Fitting a nanobody to a helix and a strand edge on an ACT domain

How does a binder hold a surface that is partly greasy, partly charged and partly bare backbone? The site on this target, an ACT domain-containing protein from Peptoniphilus, offers a helix where glycine, valine and leucine lie among lysines and a histidine. Beside it runs a strand whose backbone can form hydrogen bonds. A binder has to cover the nonpolar surface, accommodate the polar groups and meet the strand, all at once.

The target sequence is: MKAVINIVGKDKVGIVHKSTGLLVKYGINIVDINQTIIDGYFNMIMIVDISKMSGSFDDLIHDYGKLEREIEVKIKVMHEDIFNAMHII

The starting nanobody is: QVQLQESGGGLVQAGGSLRLSCAASGRTSGILTMGWFRQAPGTEREFVAAISAGGTYTYYADSVKGRFTISIDKAKNTVYLQMNSLKPEDTAVYYCAALALQRSGSGHIYWGQGTQVTVSS

Co-folded model of the target and the binder:
Amino acid sequence: MKAVINIVGKDKVGIVHKSTGLLVKYGINIVDINQTIIDGYFNMIMIVDISKMSGSFDDLIHDYGKLEREIEVKIKVMHEDIFNAMHII
Amino acid sequence: QVQLQESGGGLVQAGGSLRLSCAASGRTSGILTMGWFRQAPGTEREFVAAISAGGTYTYYADSVKGRFTISIDKAKNTVYLQMNSLKPEDTAVYYCAALALQRSGSGHIYWGQGTQVTVSS
Repeated sequence: MKAVINIVGKDKVGIVHKSTGLLVKYGINIVDINQTIIDGYFNMIMIVDISKMSGSFDDLIHDYGKLEREIEVKIKVMHEDIFNAMHII
Repeated sequence: QVQLQESGGGLVQAGGSLRLSCAASGRTSGILTMGWFRQAPGTEREFVAAISAGGTYTYYADSVKGRFTISIDKAKNTVYLQMNSLKPEDTAVYYCAALALQRSGSGHIYWGQGTQVTVSS
């Protein structure tokens, strides 16, 4: 079971360290990570394995929402099941 | 590729203090975050605290905020957990963890073997 976490903003150091700190908090391994510069913005896309995460996925979303506000970046978190639910409609 | 060795556990009376240490060795240059988890018998392992490899960003579980402090000695690749005002419910095996990036682009959490902390009333 996987999720995609996409973060875009100017603060590369804060993005890398704070976002991965949250992964440690929930015991989440990174399947793949890509980092690029797009129009002067740092863009990070992580595919993560949530199969053995501690806590709930809703808690993870809440914490990334707080991080989004704290360091003024854009964060999207997408669970595999959310894709399936969207395609049903 | 990362080995973690905990130390500092033991028996302490309620209200007391302990300081845990975790030394990282092996391929430590890829470490992004280090932290501590704990597990009491019959429970799931729970997050305690984490710190970025640079030492700037910290995270704490609500149950330990204000009592526990995580810190890192970057020169020694060693993370510390200062535990104050200990309670019997803090009794657990404490595990050190490190999230480290591989050259392949994957990132794995490496675990130590654990150190027992026992808090008596």

Residues are numbered sequentially along each chain, without an antibody numbering scheme. All structures and binding effects described here are computed, and none has been measured.

At the outset, the binder's L32 and T33 in CDR1, along with S52, Y57 and Y59 in CDR2, lie along the target helix. Framework residues F37 and F47 meet the target's V24 and K25, respectively. CDR3 reaches from the helix to the strand, where binder G105 and G107 form backbone hydrogen bonds with target I33 and I30. Each mutant is built from and compared with the template, meaning the best design so far. Replacements are always in the binder.

What happens with L to F at position 99 together with I to F at position 109? In CDR3, L99 rests on the target's T20 and V24, while I109 lies against target G27 and I28 and hydrogen-bonds to N29 through its backbone. Predicted affinity is far lower, and the mutant cannot be placed reliably on the target. Rigid rings may be too bulky here, though either replacement could be responsible.

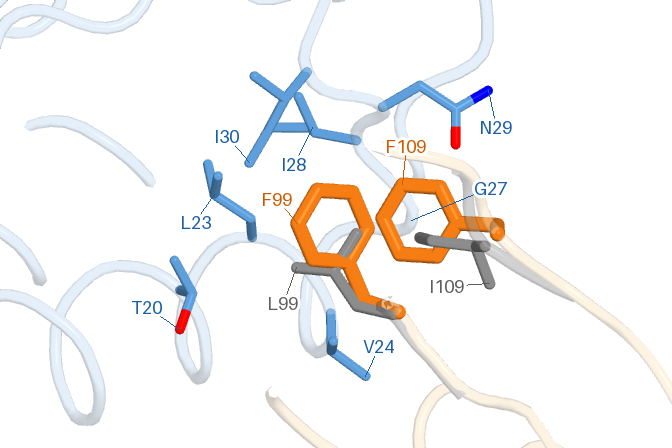
L to F at position 99 and I to F at position 109, overlaid on the template's pose near target T20, V24, G27 and N29, with old side chains gray, new ones orange and target residues blue. Here and below, any dashes link polar atoms that lie close in one sampled model; the text counts only contacts that most of the models share.

How about Y to H at position 59? This CDR2 tyrosine covers the target's K18, G21 and L22 and hydrogen-bonds to the backbone of K18. The replacement is predicted to destabilize the complex greatly, leaving no dependable binding geometry. Histidine is smaller and more polar, so it may be a poor cover for this nonpolar stretch of helix.

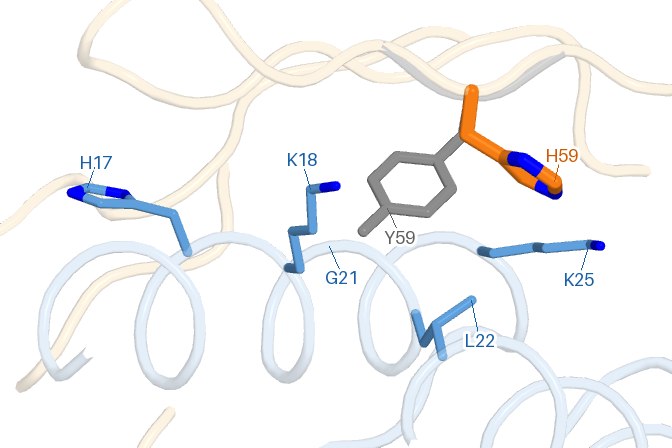
Y to H at position 59, overlaid on the template's pose beside target K18, G21 and L22.

What does S to Y at position 52 do? The small CDR2 serine sits against the target's H17. The mutant ranks lower, and its placement is uncertain. A tyrosine ring probably needs more room than the serine leaves.

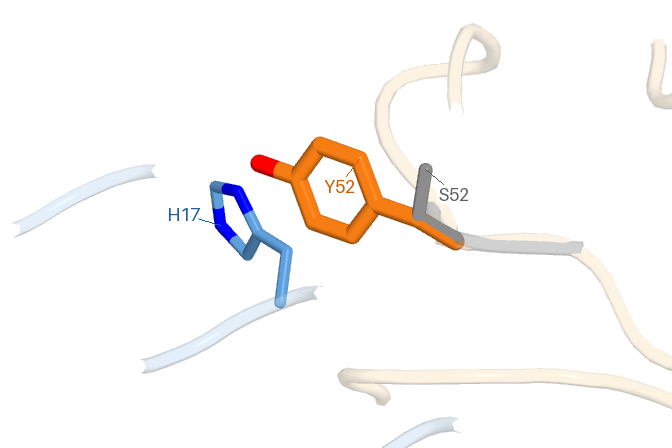
S to Y at position 52, next to target H17.

What follows from Y to D at position 57 combined with I to F at position 109? Y57 lies across the target's G14, H17 and K18, and I109 meets target G27, I28 and N29. The pair is predicted to bind far more weakly, with no trustworthy arrangement of the complex. Aspartate could in principle pair with the lysine, but its effect cannot be separated from that of the phenylalanine.

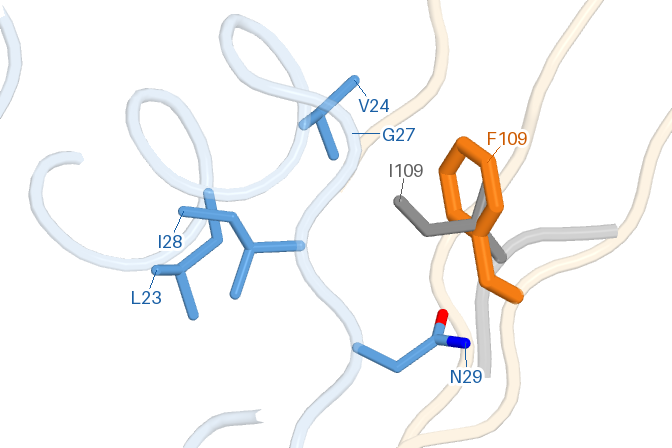
I to F at position 109, overlaid on the template's pose near target G27, I28 and N29.

What is the effect of G to H at position 107? This CDR3 glycine pairs backbone to backbone with the target's I30. Predicted affinity is much lower, and the binder finds no well-defined seat. Glycine permits close approach and unusual backbone angles, so adding a side chain may disturb the pairing with the strand.

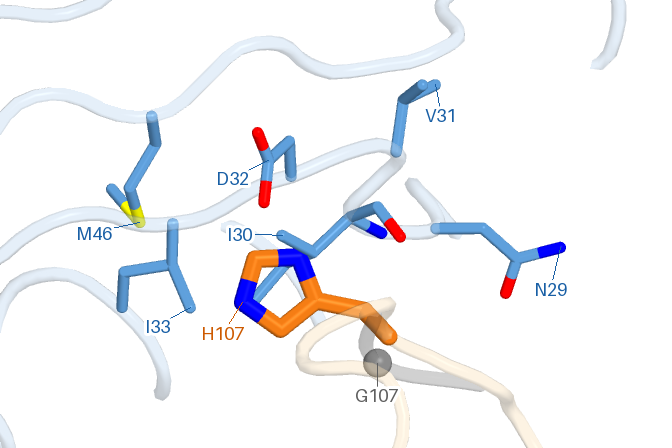
G to H at position 107, overlaid on the template's pose along target N29 to I33.

And I to L at position 109, on its own? The isoleucine touches the target's G27 and I28, with its backbone bonded to N29. This mutant ranks lower and lacks a reliable docked structure. The two side chains are isomers, which suggests that shape matters: isoleucine branches next to the backbone and favors an extended chain, which may help align the hydrogen bond.

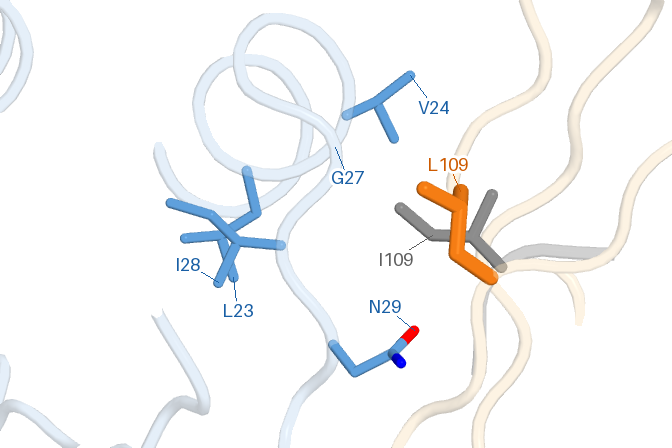
I to L at position 109, near target G27, I28 and N29.

How does Y to D at position 59 fare alongside L to H at position 99? Y59 contacts the target's K18, G21 and L22, and L99 contacts target T20 and V24. Together the replacements are predicted to destabilize the complex, whose geometry becomes uncertain. Both put polar groups over largely nonpolar surface, a plausible cost, although their shares are unknown.

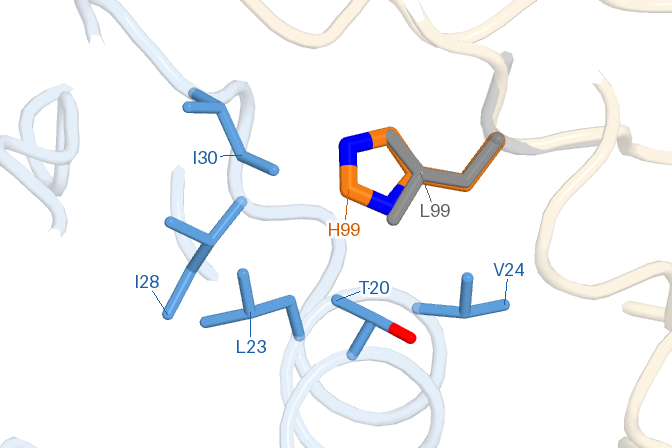
L to H at position 99, overlaid on the template's pose near target T20, L23 and V24.

What comes of Y to V at position 57? The tyrosine spans the target's G14, H17 and K18. Predicted affinity is about the same, and the template stays. Valine keeps only the contact with K18, so the ring's wider reach seems dispensable in this design.

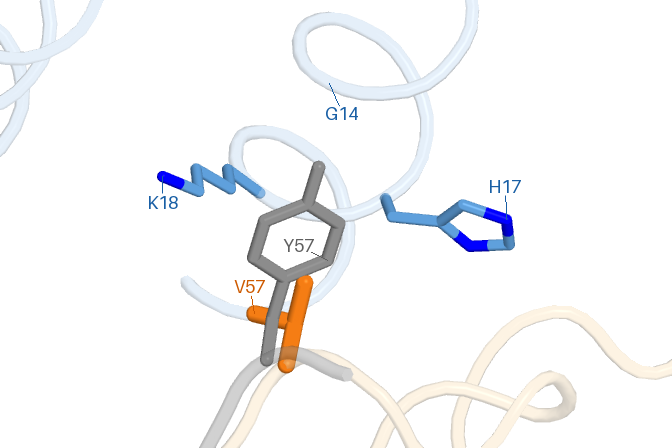
Y to V at position 57, beside target G14, H17 and K18.

What about T to G at position 56 with H to F at position 108? T56 in CDR2 has no lasting contact with the target, and H108 in CDR3 only grazes target N29. The mutant is predicted to bind more tightly and becomes the template, with both replacements carried forward. G56 still stays clear of the target and F108 only brushes N29, so the contacts do not explain the gain. Loop shape may be involved, but neither replacement can be credited alone.

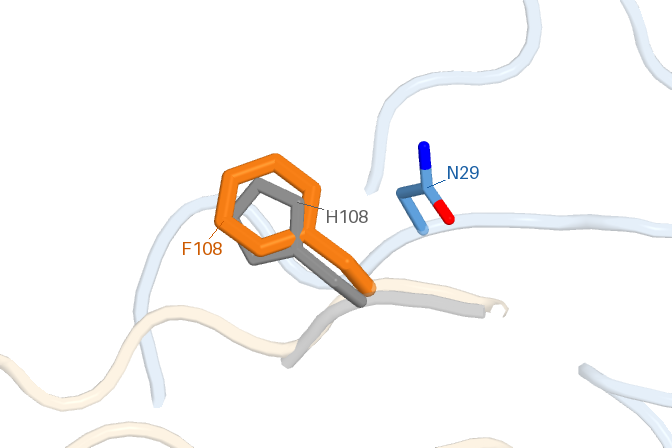
H to F at position 108, beside target N29.

Where does T to V at position 33 lead when joined by I to F at position 109? In this template, T33 hydrogen-bonds to the target's T20 and lies against G21 and V24, while I109 still meets target G27, I28 and N29. The mutant ranks far lower, with no credible placement. Valine has threonine's shape without its hydroxyl, which could matter. However, every mutant carrying F109 has fallen sharply, so this one says little about position 33.

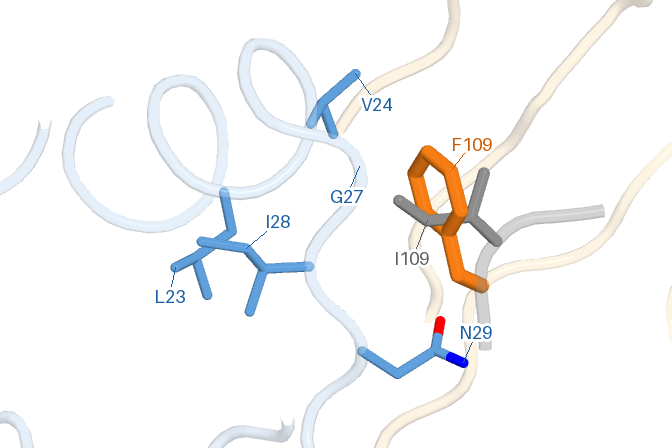
I to F at position 109, near target V24, G27, I28 and N29.

What does S to R at position 106 bring? This CDR3 serine makes only glancing contact with the target's I30 and V31. Predicted binding is essentially unchanged, and the serine stays. Arginine skims the same residues, so its length and charge apparently find little to engage.

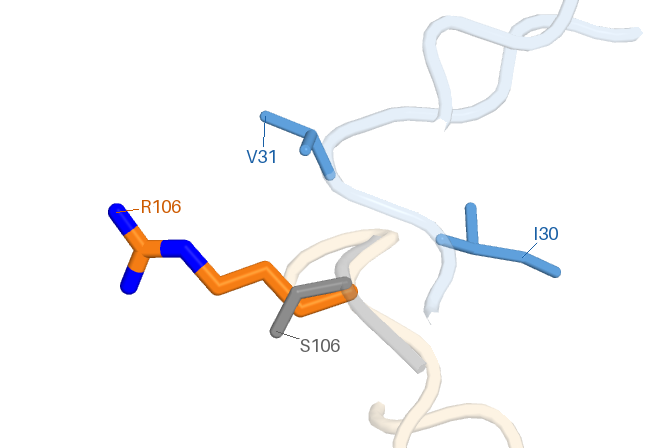
S to R at position 106, near target I30 and V31.

How does the complex respond to Y to L at position 59? The tyrosine now rests on the target's G21 and L22 and keeps its hydrogen bond to the K18 backbone. The replacement is predicted to stabilize the complex, and L59 joins the template. The hydrogen bond is gone, and leucine lies against target K25, whose side chain has a nonpolar stem. Taken with the histidine and aspartate mutants, this suggests that nonpolar fit counts for more here than hydrogen bonding.

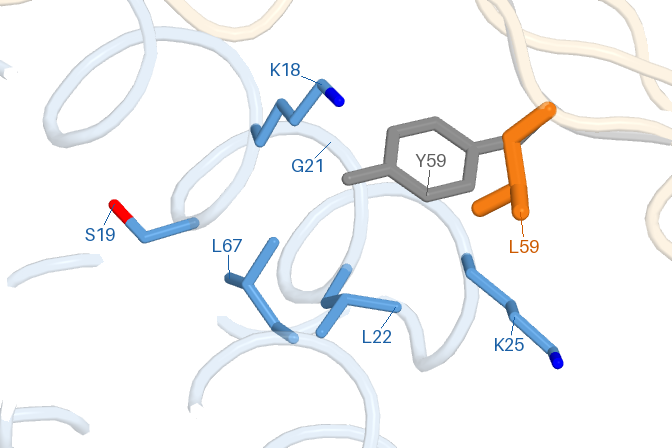
Y to L at position 59, among target K18, G21, L22 and K25.

What about Y to M at position 57? In the current template, the ring touches the target's V13, G14, H17 and K18. Predicted affinity is far lower. Methionine retains only K18, but valine did the same at no apparent cost in an earlier template. Lost contacts alone therefore do not explain the drop, and the surrounding residues may matter.

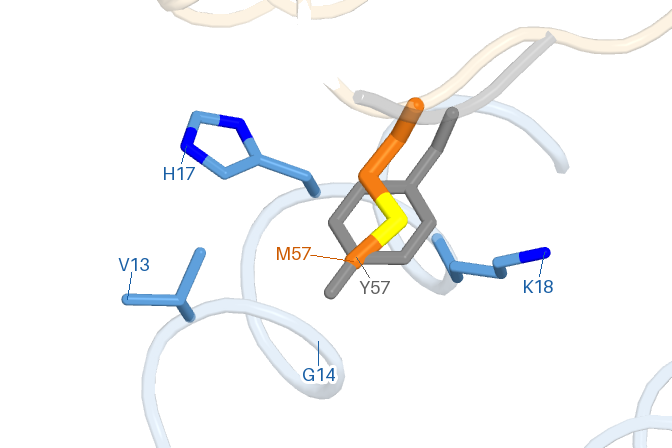
Y to M at position 57, near target V13, G14, H17 and K18.

What happens with F to P at position 108? The phenylalanine has by now settled against the target's N29. The mutant is predicted to bind much more weakly. Proline makes no consistent target contact, and the binder shifts, separating its Y57 from target H17 and its L99 from target L23. Proline restricts the backbone and lacks an amide hydrogen, so it probably distorts the segment between the hydrogen-bonding residues G107 and I109.

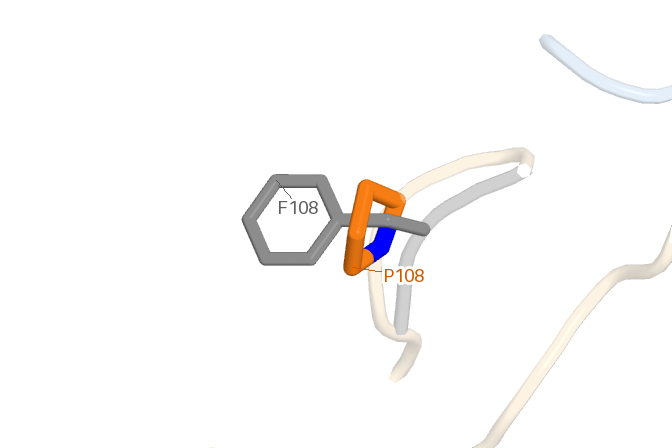
F to P at position 108, with the template overlaid on the mutant's pose and no target residue near enough to be drawn.

What is the result of A to F at position 50? This CDR2 alanine just reaches the target's V24. The mutant ranks far lower, and no convincing complex emerges. A light contact need not mean spare room, and the ring likely crowds the helix.

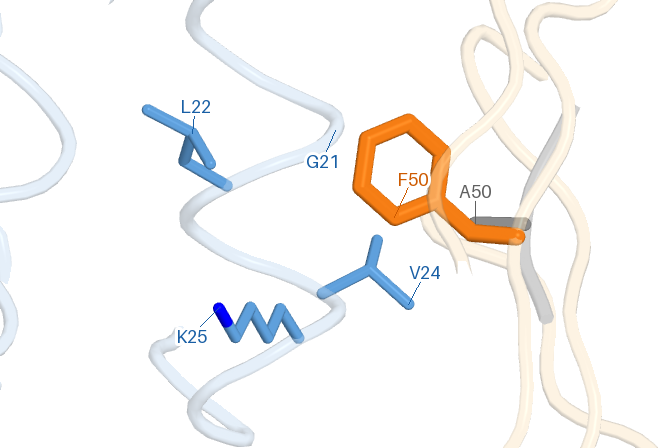
A to F at position 50, facing target G21, L22, V24 and K25.

And G to I at position 54? This CDR2 glycine makes only faint contact with the target's H17. Predicted affinity is far higher, and I54 is carried into the template. Isoleucine sits against H17, which binder L32 now also reaches, while Y57 lets go of it. Binder T33 gains close contact with target T20 and a hydrogen bond to the backbone of G21. The new side chain seems to cover the histidine ring and help seat CDR1 on the helix.

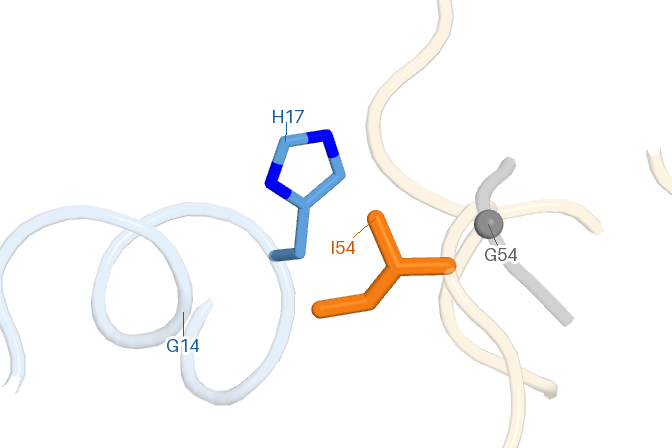
G to I at position 54, beside target G14 and H17.

How does I to W at position 109 turn out? Here the isoleucine lies on the target's G27 and keeps its backbone bond to N29. The replacement is predicted to destabilize the complex severely, and the binder's position is unresolved. Tryptophan, like leucine and phenylalanine, lacks isoleucine's branch next to the backbone, and its bulk may add to the misfit.

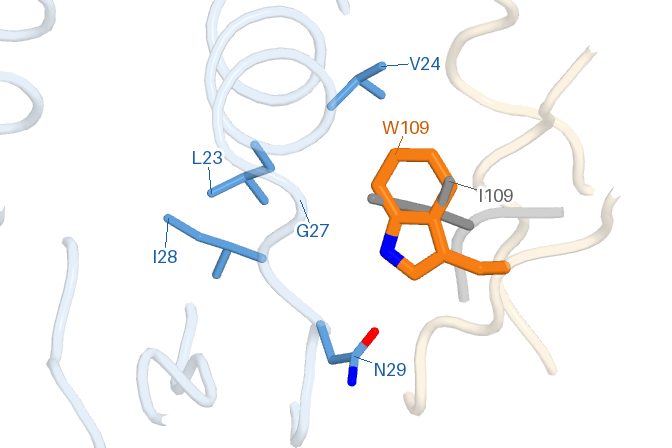
I to W at position 109, near target G27, I28 and N29.

What does S to R at position 106 do in this template? The serine still only brushes the target's I30 and V31. The mutant ranks about level and is not adopted. Arginine touches those residues just as lightly, while the backbone bond between binder G105 and target I33 disappears. That bond may be less important than it looks, or its loss may be offset.

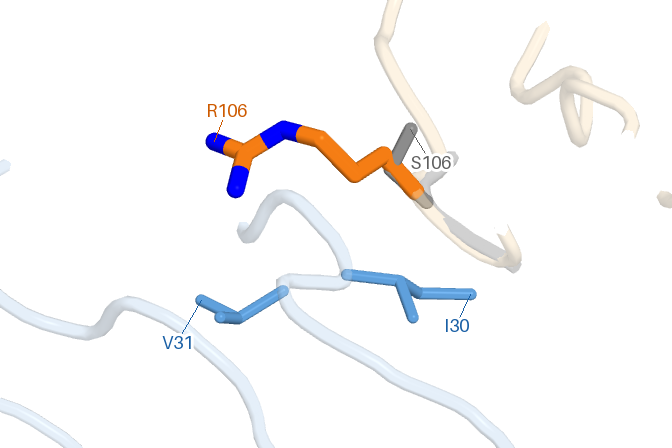
S to R at position 106, alongside target I30 and V31.

What if Y to M at position 57 accompanies S to R at position 106? Y57 now touches only the target's K18, and S106 skims target I30 and V31. Predicted affinity hardly moves, so the template stands. Methionine keeps K18 and also reaches target E70 and I71, while arginine remains peripheral. With I54 covering H17, position 57 may matter less than before, though the accompanying arginine prevents a clean comparison.

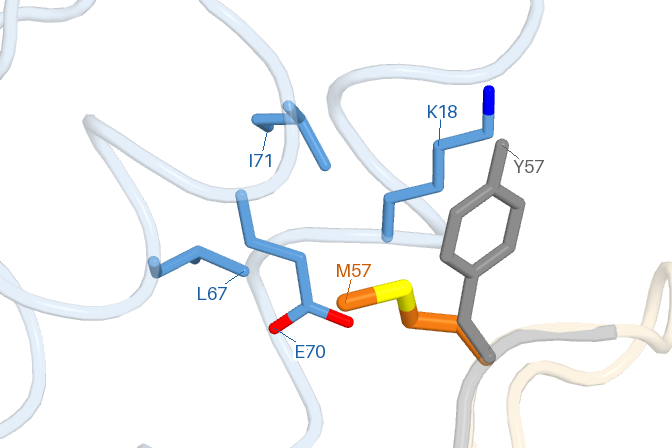
Y to M at position 57, near target K18, E70 and I71.

The best design overall carries G to I at position 54, T to G at position 56, Y to L at position 59 and H to F at position 108. It is predicted to bind far more tightly than the starting nanobody, with a confidently modelled interface.

Its sequence is: QVQLQESGGGLVQAGGSLRLSCAASGRTSGILTMGWFRQAPGTEREFVAAISAIGGYTLYADSVKGRFTISIDKAKNTVYLQMNSLKPEDTAVYYCAALALQRSGSGFIYWGQGTQVTVSS

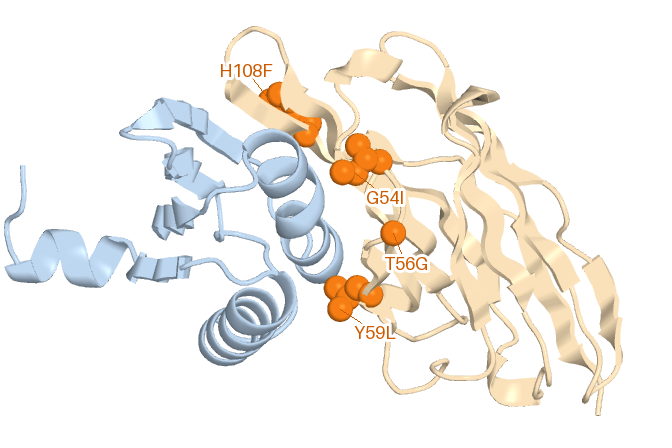
The whole final complex, with the target pale blue, the binder pale orange and side chains that differ from the start as orange spheres.

So what does this target want from a binder? Along the helix, the predictions favor moderately sized nonpolar side chains. Binder I54 joins L32 and S52 around target H17, L59 covers target G21 and L22 in the final model, and L99 lies on target T20, L23 and V24. Binder T33 supplies hydrogen bonds to target T20 and G21, while F37 and F47 cover target V24 and K25, although none of these binder residues is tested alone.

Toward the strand, the predictions favor preserving CDR3's backbone pairing, with glycine at position 107 opposite target I30 and isoleucine at position 109 by target G27 and N29. Binder G105 and L101 meet target I33. Position 106 tolerates arginine, the tolerance of position 57 depends on the template, and G56 and F108 are favored as a pair.

The predictions argue against large rings at positions 50, 52 and 109, leucine at 109, histidine at 107, proline at 108 and a small polar side chain at 59. Overall, they favor a binder that covers the helix without crowding it and leaves CDR3 free to lie along the strand.